A phenylalanine at the end of a helix sits in the middle of this site on BetI, a transcriptional regulator from a Paracoccaceae bacterium. The binder is a nanobody, numbered sequentially rather than by an antibody scheme. Every structure here, and every gain, loss or tie, is a computed estimate rather than a measurement.

Target: MFETMRHLLRILRATHKQYLEFAFHPKDRLLAIFDAHFDPKFFTPQHCSFWVQFWSVAPYSAHLERLHRINQSRVKSHFHAELAPLVPAPFCETMRRILQSYLDGVWLSVAQSDREMDPQHARQEARVLIELVLSKEFGGSI

Starting nanobody: DVQLQASGGGSVQAGGSLRLSCVASQNISSIYHLGWYRQVPGSQRERVALIGDDTTKYAGSVEGRFTISRDNAKNSIYLQMNNLKPEDSAVYYCRALEGDDYWGQGTQVTVSS

Computed backbone of the complex, before any changes:
């Protein structure tokens, strides 16, 4: 599990960098985080189920727990970096939590279903959520 | 697996125009990461034009002269190149990012002074 997780995290990081090459505006950079996680390499019942198993066993293994903390910190930092120019500072952590909870919930739903979710449908939902997070009702836009 | 077929290159005098085409083997309506790159021998491949959903981005050296577009019904992307200069001479490659990173085989553009 440990070496497999390290490998998947390396591929996820490289995939995120590829999607950032297509980000034209600040909110596109935020969407690139979702694009990487919804990439067909990861967005399958098999890979999502493996992540859920990792989440469940990580608290009971020092090596897996450390790897989990590193990944959580990395994902949090990516969301923070892209949200910082888009929302007022007092709302940044709340908006990050909303976006990251959506992302984790989508993977959990895929893991619990023998039906594949369409990556483009998930991407469109992420786009809607981003627009809501950036609206005047939840924060500011730049 | 996406196969990309680039075409439309050729030789042209400076100031002339060319239109590059790239045809995909499958439906591109759901592909949001498409573009054109170019490479001269001995140099790195460089980004020329990118097209996302409804937005386009261009390298500074081609902005105002080149236009990227897509036709989802024909599974194609295009690069209209106007007012060509000798420094635009290169092999042009189309790119699609959809699960994997797919590249066309390239099409040569040669601009004579």
């Amino acid at each position: 599990m440990f070496e497999t997780m390290r490998h998947l995290l390396r591929i996820l990081r490289a995939t995120h960098k590829q999607y950032l090459e297509f980000a034209f505006h600040p909110k596109d950079r935020l969407l690139a985080i979702f694009d990487a996680h919804f990439d067909p390499k990861f967005f399958t019942p098999q890979h999502c189920s493996f992540w859920v198993q990792f989440w469940s066993v990580a608290p009971y293994s020092a090596h897996l727990e450390r790897l989990h903390r590193i990944n959580q910190s990395r994902v949090k930092s990516h969301f923070h970096a892209e949200l910082a120019p888009l929302v007022p500072a007092p709302f940044c952590e709340t908006m990050r939590r909303i976006l990251q909870s959506y992302l984790d919930g989508v993977w959990l739903s895929v893991a619990q279903s023998d039906r594949e979710m369409d990556p483009q449908h998930a991407r469109q939902e992420a786009r809607v959520l981003i627009e809501l997070v950036l609206s005047k009702e939840f924060g500011g836009s730049i | 697996d996406v196969q990309l077929q680039a075409s439309g290159g050729g030789s042209v005098q400076a100031g002339g125009s060319l239109r590059l085409s790239c045809v995909a083997s499958q439906n591109i309506s759901s592909i949001y990461h498409l573009g054109w790159y170019r490479q001269v021998p001995g140099s790195q491949r460089e980004r020329v034009a990118l097209i996302g959903d409804d937005t386009t981005k261009y390298a500074g050296s081609v902005e105002g002269r080149f236009t990227i577009s897509r036709d989802n019904a024909k599974n194609s992307i295009y690069l209209q190149m106007n007012n060509l200069k000798p420094e635009d001479s290169a092999v042009y490659y189309c790119r699609a990012l959809e699960g994997d990173d797919y590249w066309g085989q390239g099409t040569q553009v040669t601009v004579s002074s």

That phenylalanine, F22, starts out against the binder's H33, L50, R95 and L97. Each variant is built on the incumbent, the best design so far, and compared with it.

## Position 52

What does G to N at position 52, in CDR2, do? Predicted binding is stronger, and the variant becomes the incumbent. Glycine grazes the target's F24, while asparagine brushes F22 and R127. The gain may arise elsewhere: the binder's Y32 now hydrogen-bonds to R127, and its Y37 and R47 to the target backbone, although D53 loses its salt bridge with R123.

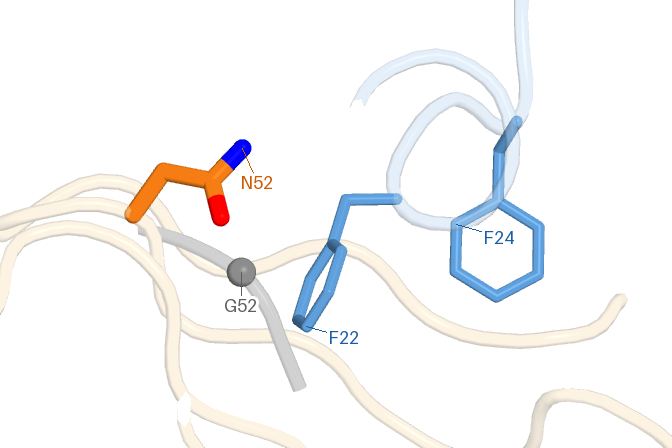
G to N at position 52 near the target's F22 and F24, with the old side chain gray, the new one orange and target residues blue. These views use one predicted model apiece and draw its polar contacts as dashes; the discussion ignores those that don't recur across predictions.

## Position 97

How does L to T at position 97, in CDR3, fare? It ranks far lower. Leucine rests against the target's Q18, Y19 and F22, whereas the threonine variant has no reliable modelled pose. A shorter, more polar side chain probably cannot cover this aromatic patch.

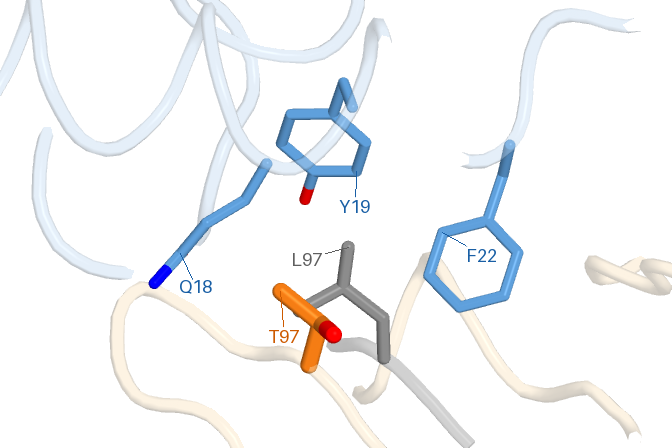
L to T at position 97, with the target's Q18, Y19 and F22.

## Position 32

What follows from Y to H at position 32, in CDR1? Predicted affinity is higher, and the mutation is kept. Tyrosine lies along the target's Q120, R123 and R127, hydrogen-bonding to the last. Histidine hydrogen-bonds to Q120 and R123 instead, and the binder's D53 regains its salt bridge. The smaller polar ring may fit these neighbors better.

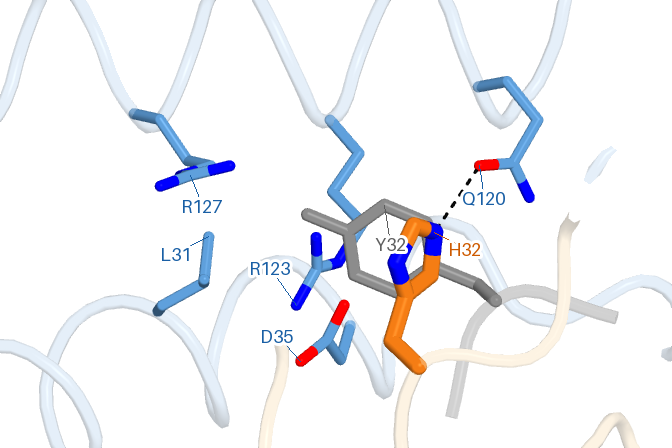
Y to H at position 32, with the target's L31, D35, Q120, R123 and R127.

## Position 34

Does L to N at position 34, in CDR1, matter? Predicted binding is about the same, so the incumbent stays. Both residues only skim the target's F22, which may explain the tolerance. The binder's R47 loses a hydrogen bond to the E21 backbone at no evident cost.

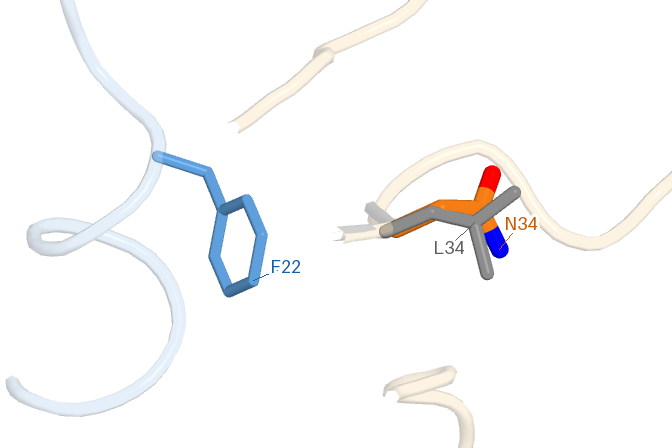
L to N at position 34, beside the target's F22.

## Position 57

What about K to R at position 57, in CDR2? The ranking is essentially unchanged, and lysine stays. Either long, positive side chain lies against the target's F24, so arginine seems to add nothing.

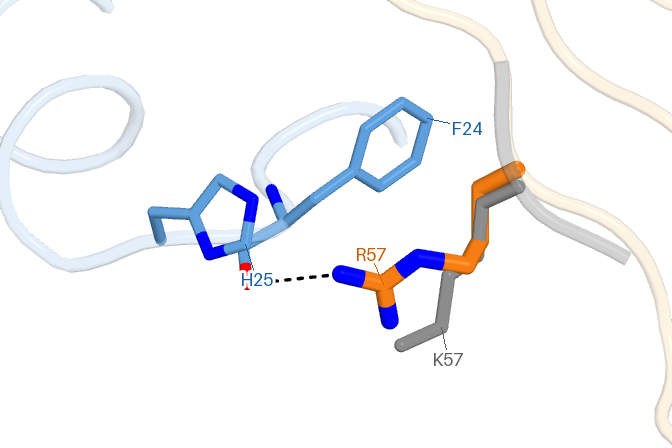
K to R at position 57, with the target's F24 and H25.

## Position 35

What is the effect of G to E at position 35, in CDR1? The variant is predicted to bind far worse. Glycine just reaches the target's F22, and glutamate leaves no trustworthy pose. A larger, negative side chain would plausibly crowd that ring and repel the neighboring E21.

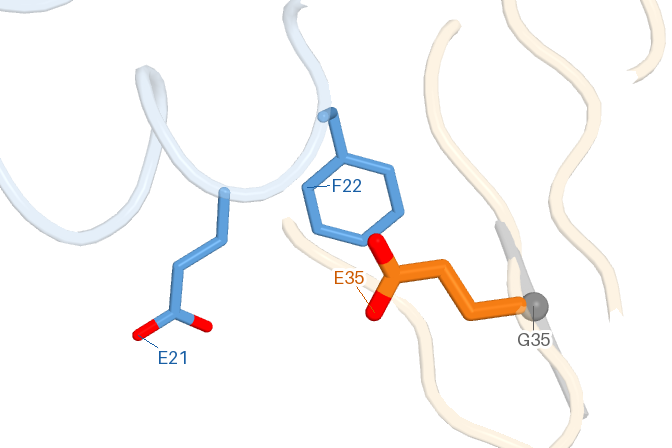
G to E at position 35, laid onto the earlier design's pose, with the target's E21 and F22.

## Position 95

What happens with R to E at position 95, in CDR3? Predicted affinity is far lower. Arginine forms a salt bridge with the target's E21 and leans on F22, while the glutamate variant cannot be placed with confidence. Reversing the charge probably turns attraction into repulsion.

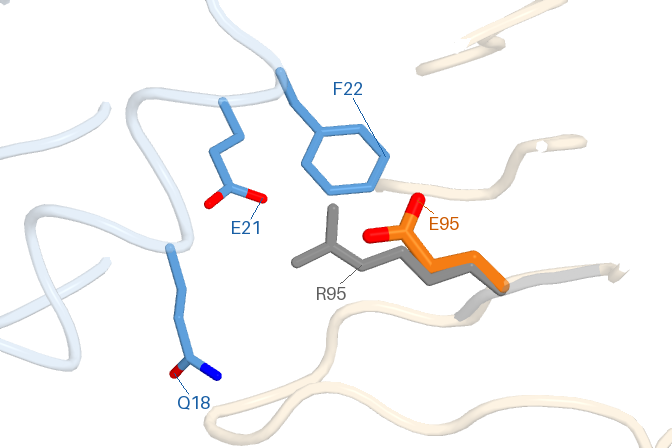
R to E at position 95, laid onto the earlier design's pose, with the target's Q18, E21 and F22.

## Positions 50 and 53

How do L to V at position 50 and D to G at position 53, both in CDR2, fare together? They are predicted to improve binding greatly, and both carry forward. Valine keeps leucine's contacts with the target's F22 and F24, while glycine gives up the salt bridge to R123. The binder's H33 now presses against the target's D35, and Y37 recovers a hydrogen bond to the E21 backbone. Smaller side chains may let the surfaces settle together, but neither mutation can be credited alone.

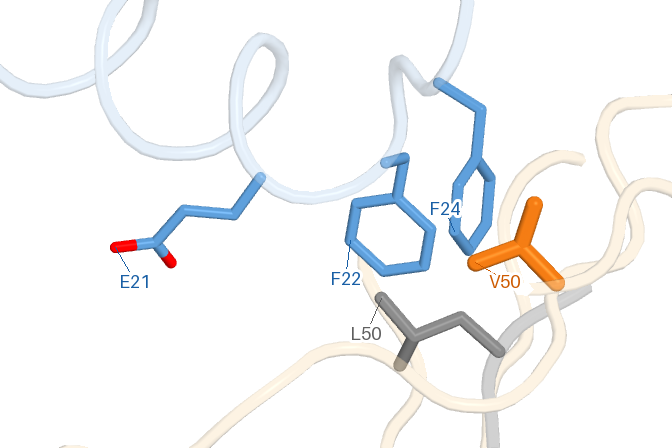
L to V at position 50, with the target's E21, F22 and F24.

## Position 59

What does A to L at position 59, in CDR2, bring? Predicted binding is weaker. Alanine sits against the target's F24, which leucine hardly reaches despite its size. The binder's S30 loses its backbone hydrogen bond to Q120, and E98 its salt bridge with R123, suggesting that the added bulk shifts the binder.

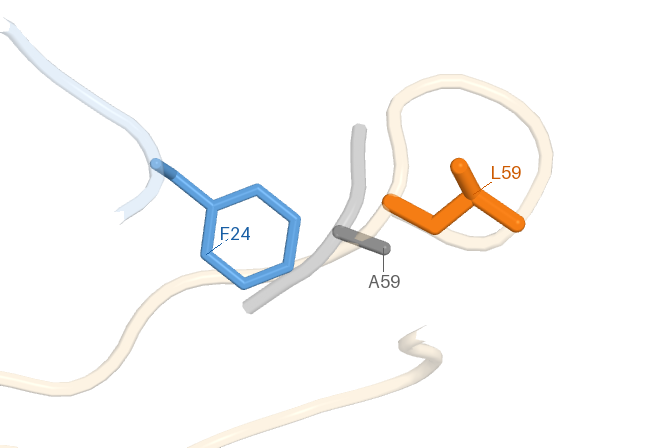
A to L at position 59, beside the target's F24.

## Position 101

Where does D to S at position 101, in CDR3, rank? It ranks far lower. Aspartate rests on the target's Q18, and serine makes only slight contact. The binder's S30 and H32 also lose contacts with Q120 and R123. Lost reach or lost charge could be responsible.

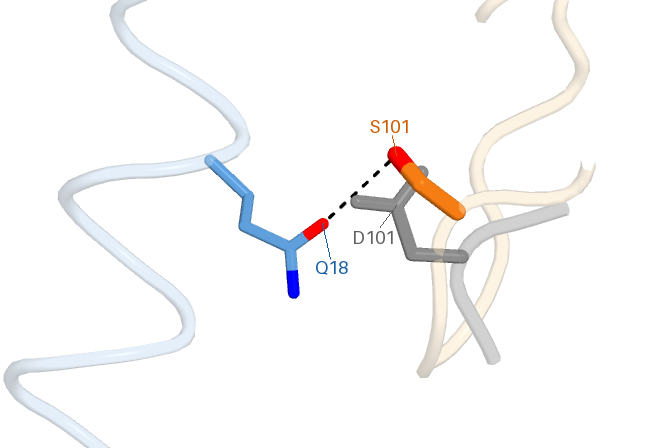
D to S at position 101, beside the target's Q18.

## Positions 34 and 95

What comes of pairing L to S at position 34 with R to K at position 95? The variant is predicted to bind much worse. Serine skims the target's F22 as leucine does. Lysine still lies against F22 but, despite its charge, loses the salt bridge with E21. Since position 34 tolerates asparagine, lysine is the likelier cause, though the pair does not isolate it.

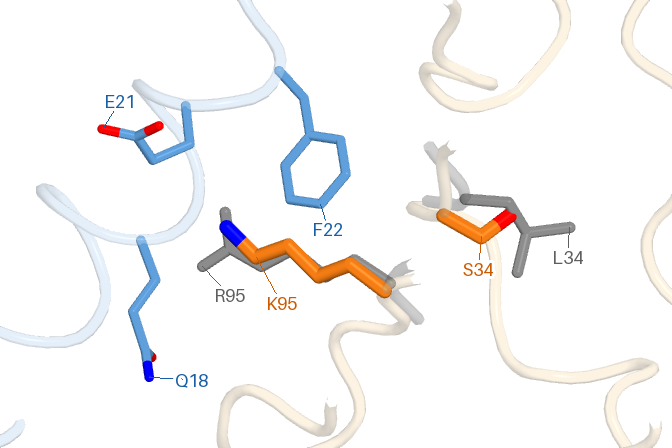
R to K at position 95 and L to S at position 34, with the target's Q18, E21 and F22.

## Positions 30 and 59

What if S to G at position 30, in CDR1, accompanies A to L at position 59? Predicted affinity is lower. Serine's backbone hydrogen bond to the target's Q120 disappears, and leucine again loosens the contact with F24. The leucine mutation alone also ranks lower and loses that bond, so glycine need not be at fault.

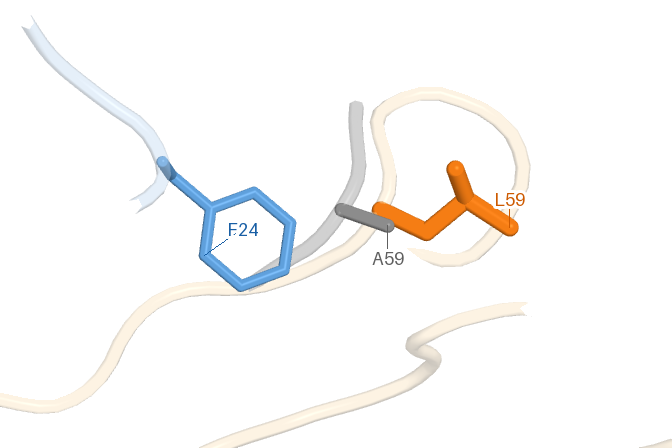
A to L at position 59, with the target's F24.

## Positions 30 and 52

How does S to N at position 30 combine with N to V at position 52? The pair is predicted to improve binding and becomes the incumbent. Position 30 gives up its bond to the target's Q120 and makes no lasting contact. Position 52 trades the incumbent's hydrogen bond to the F22 backbone for nonpolar packing against that residue. Valine plausibly suits the aromatic surface, but its share of the gain is unresolved.

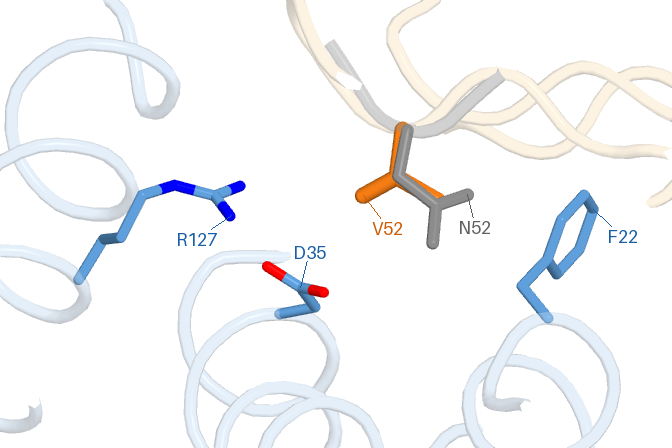
N to V at position 52, with the target's F22, D35 and R127.

## Serine at 95

What does R to S at position 95 do? Predicted binding is far weaker. Serine loses the salt bridge with the target's E21 and only grazes F22, and the binder's V52 also slips off F22. Taken with the glutamate and lysine variants, this suggests a need for arginine's reach and broad, positive tip.

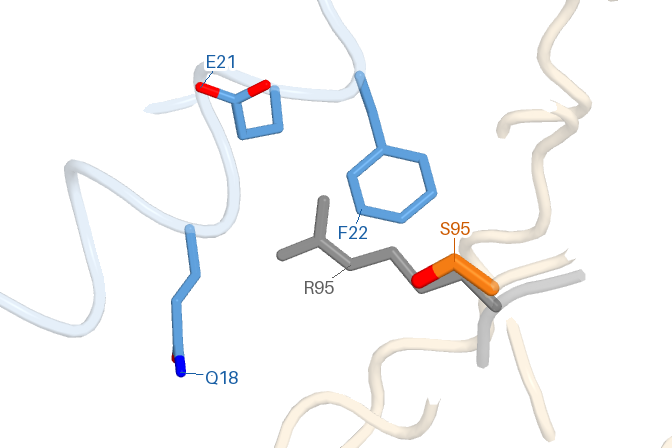
R to S at position 95, with the target's Q18, E21 and F22.

## Position 55

Does T to D at position 55, in CDR2, change anything? Predicted affinity holds level, and threonine stays. It has no consistent target contact, and aspartate merely brushes the target's R127. The opposite charges probably meet too loosely to help.

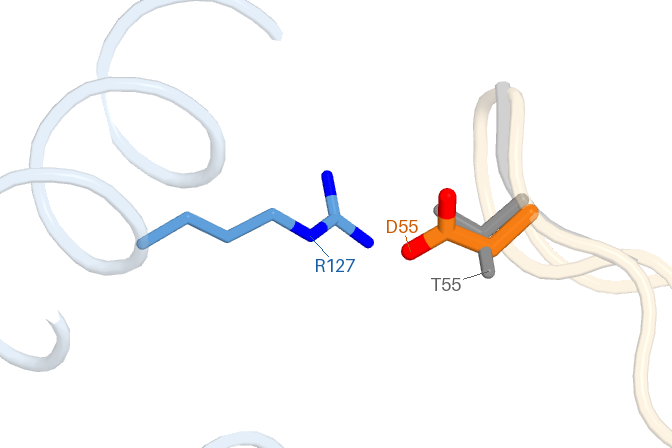
T to D at position 55, near the target's R127.

## Glutamate at 101

How does D to E at position 101 compare? It ranks about the same, so aspartate remains. Where aspartate rests on the target's Q18, glutamate brings its negative charge close to E21, without an apparent net penalty. Since serine fares far worse, an acidic group or enough length may matter here, though the contacts do not settle why.

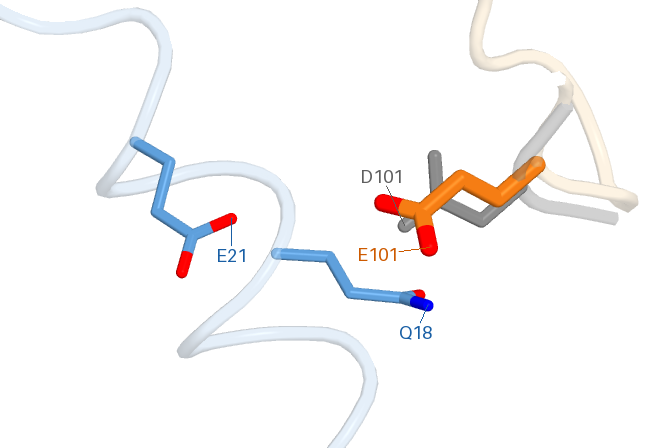
D to E at position 101, with the target's Q18 and E21.

## What the target wants

The best design overall carries N30, H32, V50, V52 and G53. It ranks far higher than the start, and its interface is predicted with confidence.

Final nanobody: DVQLQASGGGSVQAGGSLRLSCVASQNISNIHHLGWYRQVPGSQRERVAVIVGDTTKYAGSVEGRFTISRDNAKNSIYLQMNNLKPEDSAVYYCRALEGDDYWGQGTQVTVSS

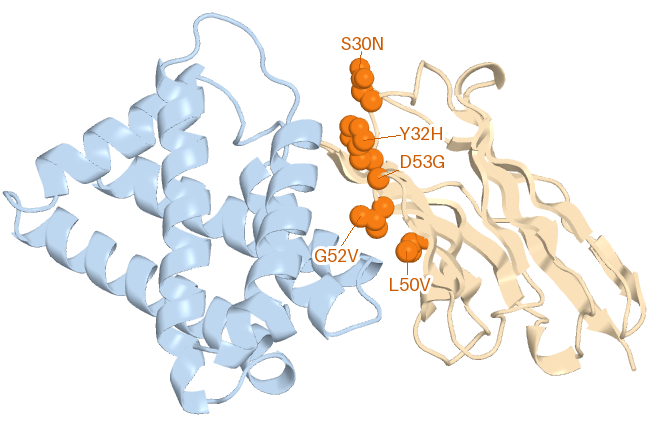
The whole final complex, with the target pale blue, the binder pale orange and side chains that differ from the start as orange spheres.

The predictions favor nonpolar cover for the target's aromatics: leucine at binder position 97 against Y19 and F22, and compact valines at 50 and 52 on F22, with V50 also reaching F24. The valines' support comes only from paired mutations. Around this core, the predictions favor arginine at 95 for the target's E21, histidine at 32 for Q120, and an acidic residue at 101 near Q18.

Other modelled contacts are untested by mutation: the binder's H33 bonds to D35, E98 pairs with R123, and Y37, R47 and G99 make backbone hydrogen bonds.

Binder positions 34, 55 and 57 tolerate the single mutations tried. The predictions argue against replacing R95, putting a small polar residue at 97 or 101, or adding glutamate at 35 or leucine at 59.